# Antibody substitutions against small ribosomal subunit protein uS10

The target, small ribosomal subunit protein uS10: MKGQRIRIKLQGFDYRVIDQSALEIVETAKRSGARVSGPIPLPTRVEKLSVNRSPHVDKKSMEQFETRTHKRLIDIIEPTAQTVDELKKLNLPSGVDITINV

The starting antibody Fv, numbered sequentially along each chain: VH: EVQLLESGGGLVQPGGSLRLSCAASGFTLDDYDMSWVRQAPGKGLEWVSSISWPRNTTYYADSVKGRFTISRDNSKNTLYLQMNSLRAEDTAVYYCARDGEISLRGGSKDPVWGQGTTVTVSS VL: QAVLTQPASLSASPGASASLTCTLRSGISVGDYSIYWYQQKPGSPPQYLLRYLLFDLKQQGSGVPSRFSGSKDASANAGILLISGLQSEDEADYYCMISDDDRYVFGGGTKLTVL

Computed backbone of the complex, before any changes:
Amino acid sequence: MKGQRIRIKLQGFDYRVIDQSALEIVETAKRSGARVSGPIPLPTRVEKLSVNRSPHVDKKSMEQFETRTHKRLIDIIEPTAQTVDELKKLNLPSGVDITINV
Amino acid sequence: EVQLLESGGGLVQPGGSLRLSCAASGFTLDDYDMSWVRQAPGKGLEWVSSISWPRNTTYYADSVKGRFTISRDNSKNTLYLQMNSLRAEDTAVYYCARDGEISLRGGSKDPVWGQGTTVTVSS
Amino acid sequence: QAVLTQPASLSASPGASASLTCTLRSGISVGDYSIYWYQQKPGSPPQYLLRYLLFDLKQQGSGVPSRFSGSKDASANAGILLISGLQSEDEADYYCMISDDDRYVFGGGTKLTVL
């Protein structure tokens, strides 16, 4: 069996918040004695939404909005129970979805 | 709503081929580890193959290695299982499965299974 | 030797508790693996119940009652699914699964009968 790893995926709309959160995760993992690979940027998801600005439907009165979901990947290599405890304690800003695979 | 829908099962003779499809909705299939799991009639669950995110590394059970190929197509949000040189012991219901995630912020995501597609290998 | 061993059947009374075991073979330790549990009723696909991950992380499936719980017993080298307050709808097949280097292994399953 290879050494254990934790894969962390960060997602959100504000890349600046995501990148700051990624730095905090990397520093926390390193302080706990784990090795870290990343953060690796992943393809941004772009979704477009068209809405009418008028009560009367008219193609030329429609506006387009887009949302951008930015993504980062971090691998934590040979984490400890302390690593997991410290990650759970992080005070990360709202607007970032942080998921893990163990 | 997250859903997985398998298709492509059927009756095939030994030595034949089938390609199974698993259409994903409600999530981006390429962002997850995906698997095929099968269940022979009256038997337990058996892992068949997996494809890992993000590098698409593939894994196979010894019983299918060299005969089956897992792949996915991001533009169609679909997972595939190409099954060649089919044998009677490959007869089973084939399930598509997505692994889950633990959330440190936001909602955790369960592993998700499809409803299955039936493959029958018989003369 | 099978990687995971589950008893083929188990019976228990309504309102009692059932303890379903998933024993790892010698040479590997339950402390090194995440354990997943699935329920399957006849004619239906398996349904995810819960997982007991590394580092004592636990995740209950959405909509799975709290009377289902998971644990590890290091002295028995086993994962445990505990179902308390048994109800007739808990009668089903139960499978454990582990992940080993991105390969998955299922136990043979336990048929739980509620009498």

Every structure and binding outcome here was computed, and none was measured.

## Trial 1: heavy-chain serine in place of Asp31 and phenylalanine in place of Tyr32

For this binder, the pair was predicted to be roughly binding-neutral, so the starting design remained the running best. Ser31 traded a salt bridge with target Lys71 for a hydrogen bond and added a backbone hydrogen bond to target Lys9, which may have compensated. Neither ring at position 32 made steady contact.

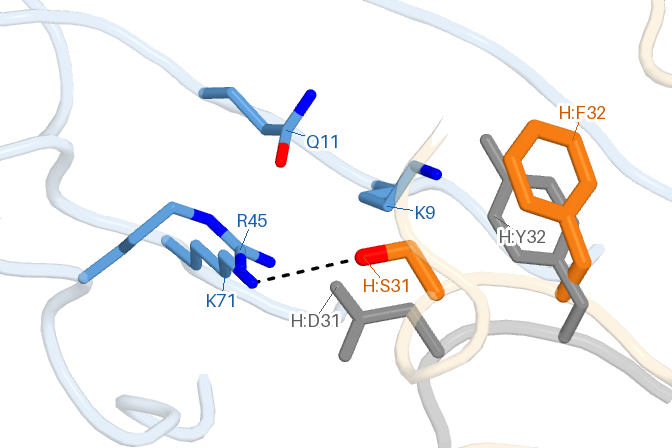
Heavy-chain Ser31 and Phe32 near target Lys9, Gln11, Arg45 and Lys71, with old side chains gray, new ones orange and target residues blue. In every panel, a dashed line is a polar contact in that particular model; the discussion ignores those that don't recur across predictions.

## Trial 2: heavy-chain isoleucine in place of Gly100; light-chain histidine in place of Ser34

Predicted binding deteriorated sharply versus the running best, and both substitutions were dropped. The small originals had only grazed target Asn101 and Val102, respectively. Larger side chains may not have fitted, but the variant could not be placed reliably on the target.

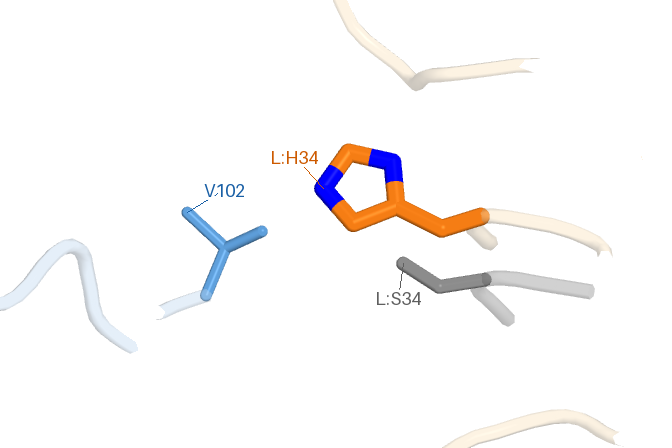
Light-chain histidine in place of Ser34, near target Val102.

## Trial 3: heavy-chain glutamate in place of Asp30 and asparagine in place of Arg105

Binding was computed for this pair, which helped, making the variant the running best. Glu30, one carbon longer than aspartate, reached a new salt bridge with target Lys71. Where Arg105 had only brushed the surface, Asn105 rested against target Leu92 and Ile98 and hydrogen-bonded to the target backbone at Pro93, Val96 and Ile98, a role that suits a short amide. Heavy-chain Leu104 also gained contact with target Leu92, and heavy-chain Lys109 a salt bridge with target Asp97. Either substitution could have supplied the gain.

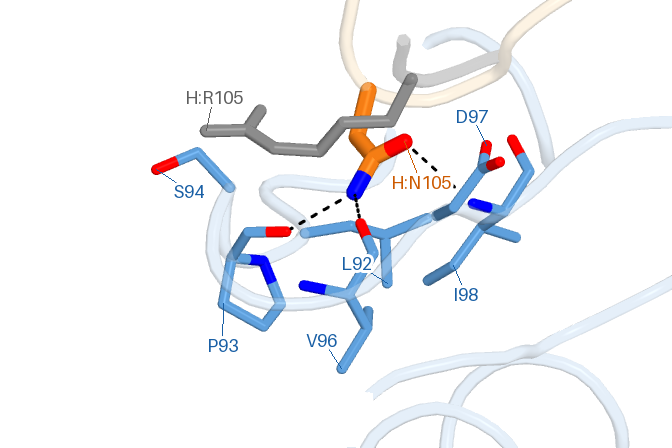
Heavy-chain asparagine in place of Arg105, beside target Leu92 through Ile98.

## Trial 4: heavy-chain glutamine in place of Asp31; light-chain tryptophan in place of Leu57

Under these substitutions, predicted affinity moved downward, and neither was kept. Neutral Gln31 retained the backbone hydrogen bond to target Lys9 but lost salt bridges with target Arg45 and Lys71 and a hydrogen bond to target Gln11. Trp57 preserved leucine's contacts and added target Ile100, so the missing charge seemed the likelier cause.

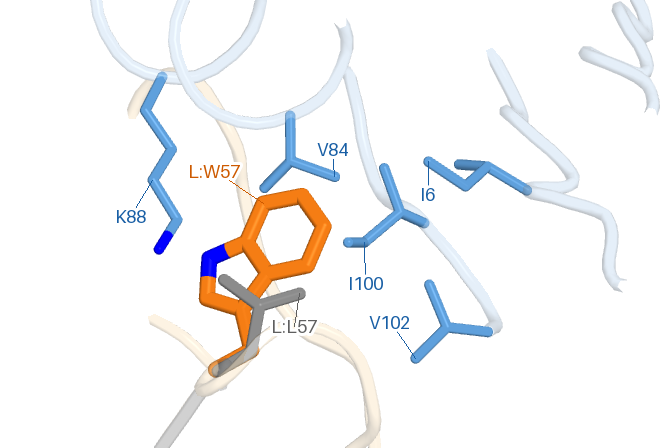
Light-chain tryptophan in place of Leu57, near target Val84, Lys88 and Ile100.

## Trial 5: heavy-chain tyrosine in place of Glu30 and valine in place of Lys109

On this prediction, the pair would make binding weaker, so it was set aside. The salt bridges to target Lys71 and Asp97 vanished, and neither replacement found a steady partner. Heavy-chain Leu104 also left target Leu92. Losing two charge pairs plausibly explained the decline.

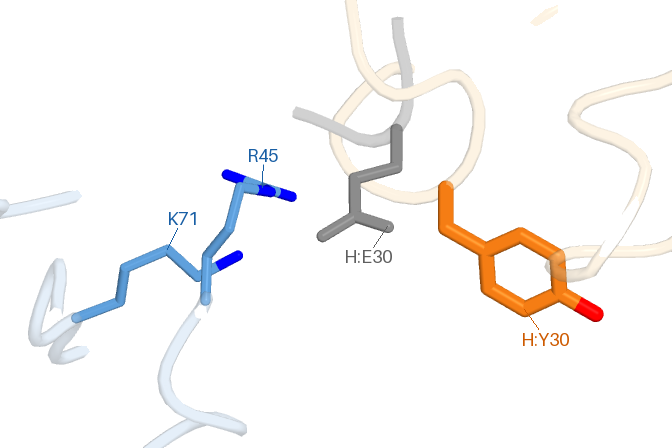
Heavy-chain tyrosine in place of Glu30, near target Arg45 and Lys71.

## Trial 6: heavy-chain histidine in place of Thr28, lysine in place of Asp31 and tyrosine in place of Leu104; light-chain isoleucine in place of Leu57

These substitutions were expected to render the binder far less potent and were discarded. No dependable bound structure emerged, leaving only the old contacts as clues. Lys31 would have faced like charges at target Arg45 and Lys71, while Tyr104 may have crowded leucine's place among target Leu87, Lys88, Leu92, Ile98 and Ile100.

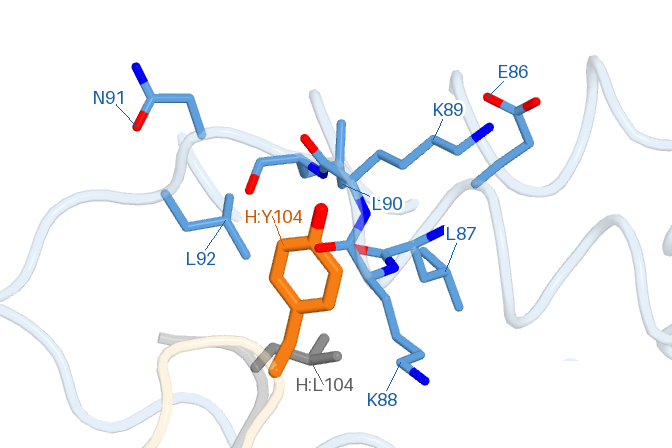
Heavy-chain tyrosine in place of Leu104, overlaid on the earlier design's pose beside target Glu86 through Leu92.

## Trial 7: heavy-chain aspartate in place of Glu30; light-chain glycine in place of Leu54

The pair was predicted to hinder binding and was not retained. The shorter Asp30 lost the salt bridge with target Lys71, and Gly54 had no side chain to lay against target Gln4. New hydrogen bonds elsewhere, to target Asn101, apparently did not compensate. Reach may therefore have mattered at position 30 as well as charge.

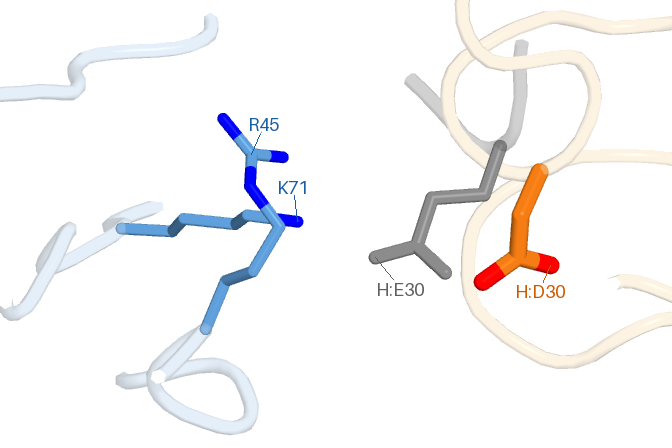
Heavy-chain aspartate in place of Glu30, near target Arg45 and Lys71.

## Trial 8: heavy-chain aspartate in place of Tyr32 and glutamate in place of Asn105

Modelled binding fell far below that of the running best, which stood. Position 32 remained marginal, but Glu105 gave up asparagine's hydrogen bonds and brought a negative charge close to target Asp97, suggesting repulsion. The salt bridge from heavy-chain Glu30 to target Lys71 also disappeared.

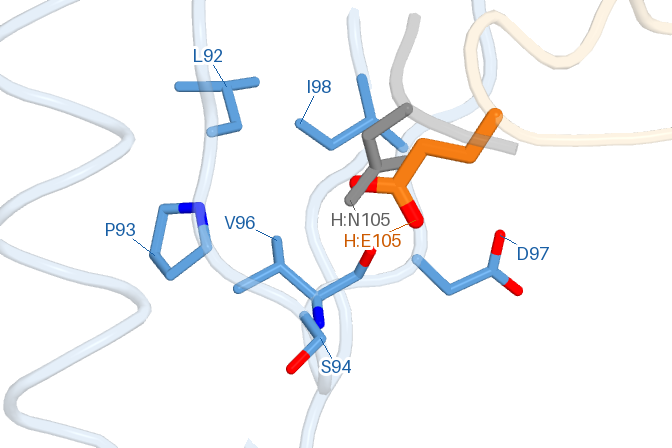
Heavy-chain glutamate in place of Asn105, beside target Leu92 through Ile98.

## Trial 9: heavy-chain aspartate in place of Glu30 and threonine in place of Ser103; light-chain alanine in place of Leu57 and serine in place of Asp100

Binding was computed for this set, which hurt it greatly and was rejected. Asp30 again missed target Lys71, and the small Ala57 lost target Val84 and Lys88. Thr103 met target Thr99, but neighbouring heavy-chain Ile102 lost its packing against target Ile100. Light-chain Ser100 made no lasting contact. Several losses probably added together.

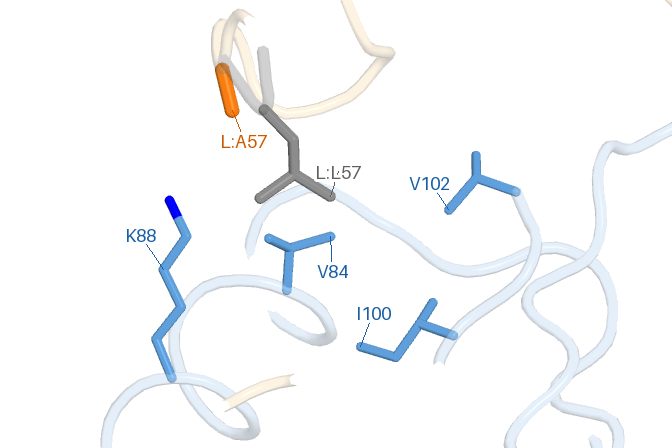
Light-chain alanine in place of Leu57, near target Val84 and Lys88.

## Trial 10: heavy-chain proline in place of Ile102 and histidine in place of Lys109

Under this pair, predicted affinity declined, leaving the running best unchanged. Pro102 kept both the backbone hydrogen bond and the packing with target Ile100. His109 touched target Thr99 but offered target Asp97 a hydrogen bond instead of a salt bridge. That exchange may have contributed, as may heavy-chain Arg55 approaching the like-charged target Arg7.

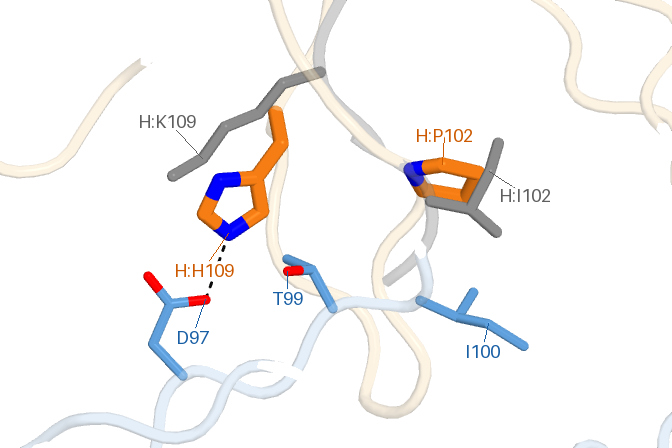
Heavy-chain Pro102 and His109 near target Asp97, Thr99 and Ile100.

## Trial 11: heavy-chain glutamine in place of Thr28 and asparagine in place of Pro54; light-chain threonine in place of Ser34 and glutamate in place of Asp101

On this prediction, the set would weaken binding, and it was dropped. Gln28 still lay against target Arg45, Thr34 gained a hydrogen bond to the backbone of target Val102, and Asn54 and Glu101 hardly engaged. Heavy-chain Trp53 lost target Arg7, whereas light-chain Asp100 gained a salt bridge with target Lys2. These mixed changes did not clearly explain the result.

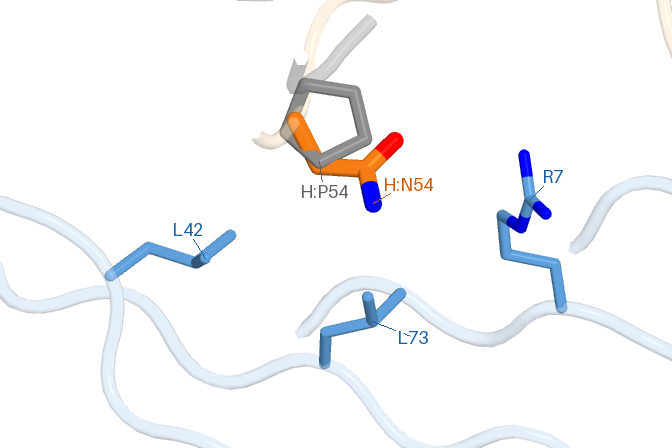
Heavy-chain asparagine in place of Pro54, near target Arg7, Leu42 and Leu73.

## Trial 12: heavy-chain asparagine in place of Gly100, glutamate in place of Ile102 and glycine in place of Ser103; light-chain tyrosine in place of Leu54

This variant was expected to bind far less potently than the running best and went no further. Glu102 kept the backbone hydrogen bond with target Ile100 but lost the hydrophobic packing, and Gly103 may have loosened the loop. Asn100 found no steady partner, while Tyr54 exchanged contact with target Gln4 for a hydrogen bond to the backbone of target Arg5. No single cause was isolated.

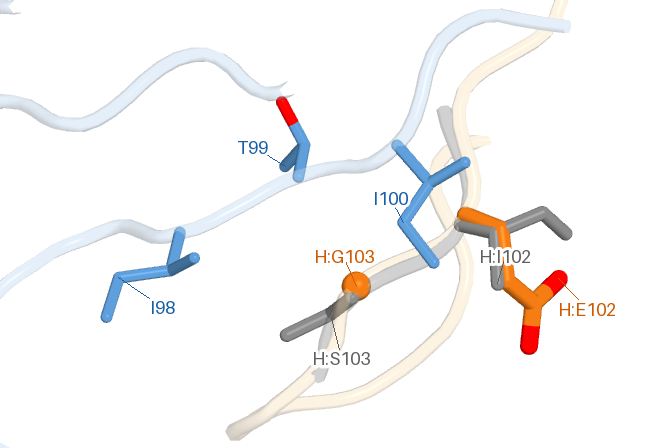
Heavy-chain Glu102 and Gly103 beside target Ile98, Thr99 and Ile100.

## Trial 13: heavy-chain tyrosine in place of Thr28, valine in place of Pro54 and arginine in place of Asn105; light-chain proline in place of Leu54

The combination was predicted to help binding and became the running best. The longer Tyr28 kept target Arg45 and reached target Glu47, adding packing and a hydrogen bond. Nonpolar Val54 settled against target Arg7 and Leu73, and light-chain position 54 switched from target Gln4 to Val102. Arg105 held only target Val96, by packing and a hydrogen bond to its backbone, and heavy-chain Lys109 lost its salt bridge. Together, the gains apparently outweighed the losses.

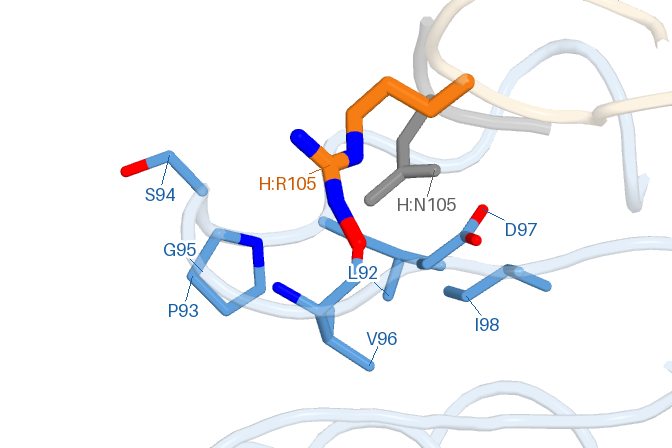
Heavy-chain arginine in place of Asn105, beside target Leu92 through Ile98.

## Trial 14: heavy-chain phenylalanine in place of Ile102 and isoleucine in place of Leu104; light-chain tyrosine in place of Asp32 and aspartate in place of Leu57

Predicted binding deteriorated steeply, so the running best stayed. Phe102 preserved isoleucine's contacts, and Tyr32 engaged target Gln4. Ile104, however, lost both packing and the backbone hydrogen bond with target Ile98, perhaps because it branches closer to the backbone. Asp57 traded hydrophobic contact with target Val84 for a salt bridge with target Lys88. Either loss could have been costly.

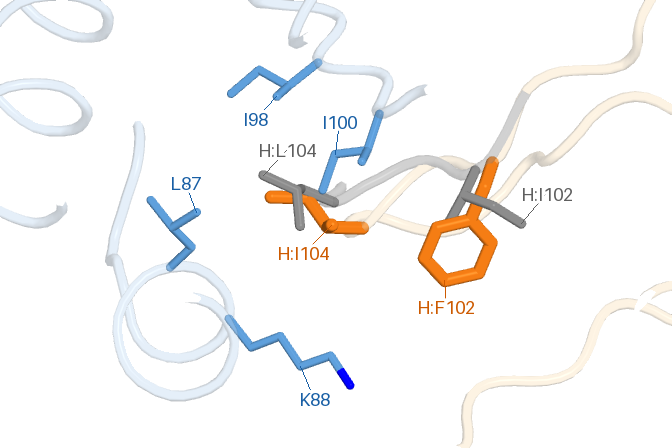
Heavy-chain Phe102 and Ile104 near target Leu87, Lys88, Ile98 and Ile100.

## Trial 15: heavy-chain tyrosine in place of Glu30; light-chain phenylalanine in place of Leu53

Binding was modelled for this pair, which hurt it badly and was discarded. Glu30 had by now formed salt bridges with both target Arg45 and Lys71, which uncharged tyrosine merely skimmed. Heavy-chain Asp31 also lost its hydrogen bond to target Gln11. Phe53 kept contact with target Val102, making position 30 the stronger suspect.

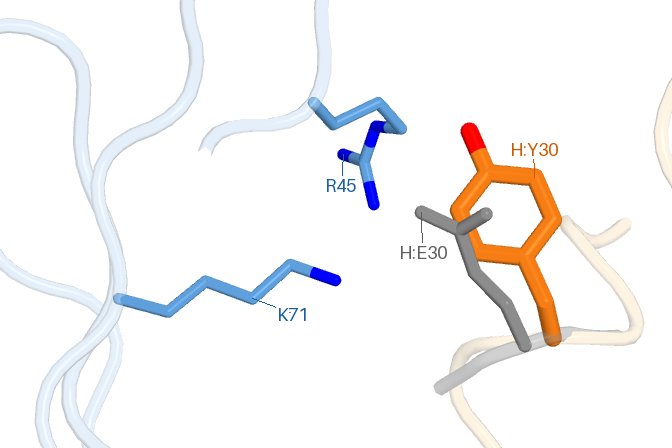
Heavy-chain tyrosine in place of Glu30, near target Arg45 and Lys71.

## Trial 16: heavy-chain asparagine in place of Arg105; light-chain glycine in place of Asp101

Under these substitutions, predicted affinity hardly moved, and neither was adopted. Asn105 recovered hydrogen bonds to the target backbone at Pro93 and Ile98, while light-chain position 101 stayed peripheral. Heavy-chain Glu101 came close to the like-charged target Asp97, possibly offsetting any gain.

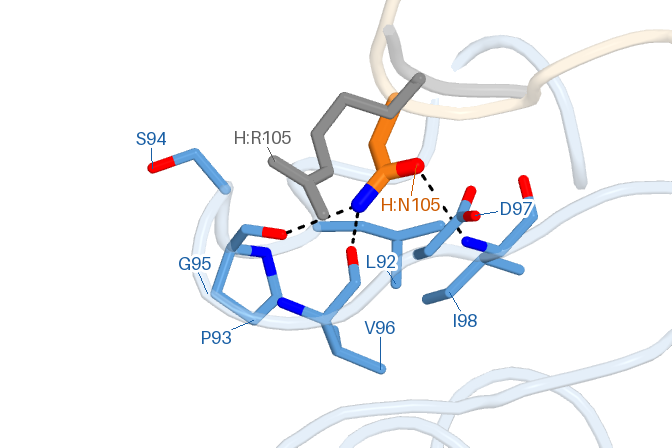
Heavy-chain asparagine in place of Arg105, beside target Leu92 through Ile98.

## Trial 17: heavy-chain glutamate in place of Tyr28, arginine in place of Val54 and threonine in place of Ile102; light-chain glutamine in place of Asp101

On this prediction, the set would make binding much weaker, and it was rejected. The complex was too uncertain to read. Judging from the old contacts, Glu28 could have repelled target Glu47, Arg54 could have repelled target Arg7, and Thr102 offered target Ile100 less hydrophobic surface.

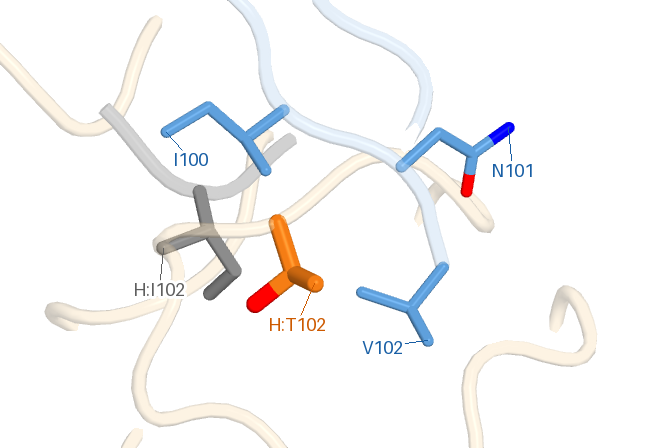
Heavy-chain threonine in place of Ile102, near target Ile100, Asn101 and Val102.

## Trial 18: heavy-chain alanine in place of Val54 and serine in place of Arg105

The pair was expected to leave the binder about equally potent and was not carried forward. Ala54 still met target Arg7 and Leu73. Ser105 replaced the contacts at target Val96 with hydrogen bonds to target Asp97 and the backbone of target Ile98, suggesting that neither position required bulk.

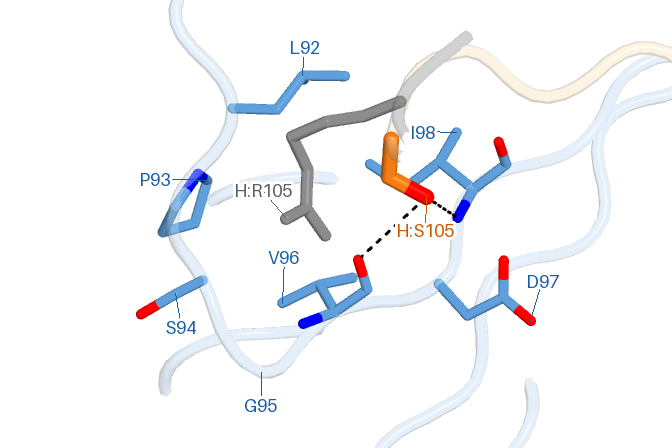
Heavy-chain serine in place of Arg105, beside target Leu92 through Ile98.

## The final design and what the predictions favored

The overall best came from trial 13, with a confidently modelled interface and far better predicted binding than the start. It carried heavy-chain Tyr28, Glu30 and Val54 and light-chain Pro54, heavy-chain position 105 having returned to arginine.

Its sequence: VH: EVQLLESGGGLVQPGGSLRLSCAASGFYLEDYDMSWVRQAPGKGLEWVSSISWVRNTTYYADSVKGRFTISRDNSKNTLYLQMNSLRAEDTAVYYCARDGEISLRGGSKDPVWGQGTTVTVSS VL: QAVLTQPASLSASPGASASLTCTLRSGISVGDYSIYWYQQKPGSPPQYLLRYLPFDLKQQGSGVPSRFSGSKDASANAGILLISGLQSEDEADYYCMISDDDRYVFGGGTKLTVL

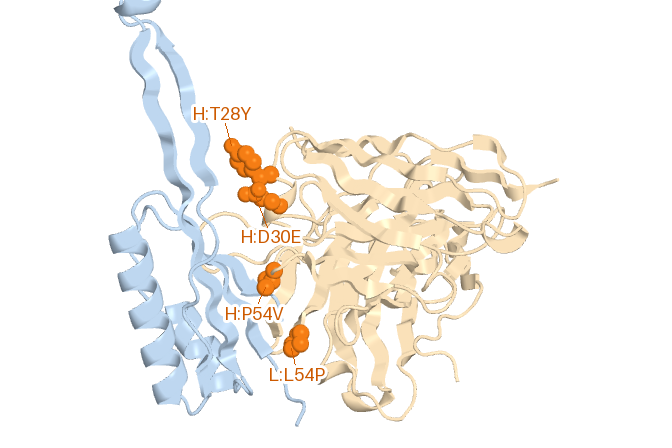
The final complex, with the target pale blue, the binder pale orange and side chains that differ from the start as orange spheres.

The predictions favored acidic residues facing target Arg45 and Lys71, namely heavy-chain Glu30 and Asp31. Every variant that gave up Glu30 fared worse, though each carried other substitutions, whereas serine was tolerated at position 31 in the starting design. Nearby, heavy-chain Tyr28 reached target Glu47, heavy-chain Glu101 paired with target Lys9, and heavy-chain Trp53, with valine or alanine beside it, covered target Arg7 and Leu73.

They also favored hydrophobic heavy-chain Ile102 and Leu104, paired backbone to backbone with the target strand at Ile100 and Ile98. Heavy-chain position 105 accepted the hydrogen-bond donors arginine, asparagine and serine. Nonpolar light-chain Leu53 and Pro54 covered target Val102, while light-chain Phe55 and Leu57 covered the patch around target Val84. Heavy-chain Trp53 and Glu101 and light-chain Phe55 were never varied, so their value was inferred from contacts alone.

With the caveat that no substitution was tried alone, the predictions argued against like charges near target Arg7, Arg45, Glu47, Lys71 or Asp97. They also discouraged enlarging heavy-chain Gly100, placing polar side chains at heavy-chain position 102, and replacing heavy-chain Leu104 or light-chain Leu57.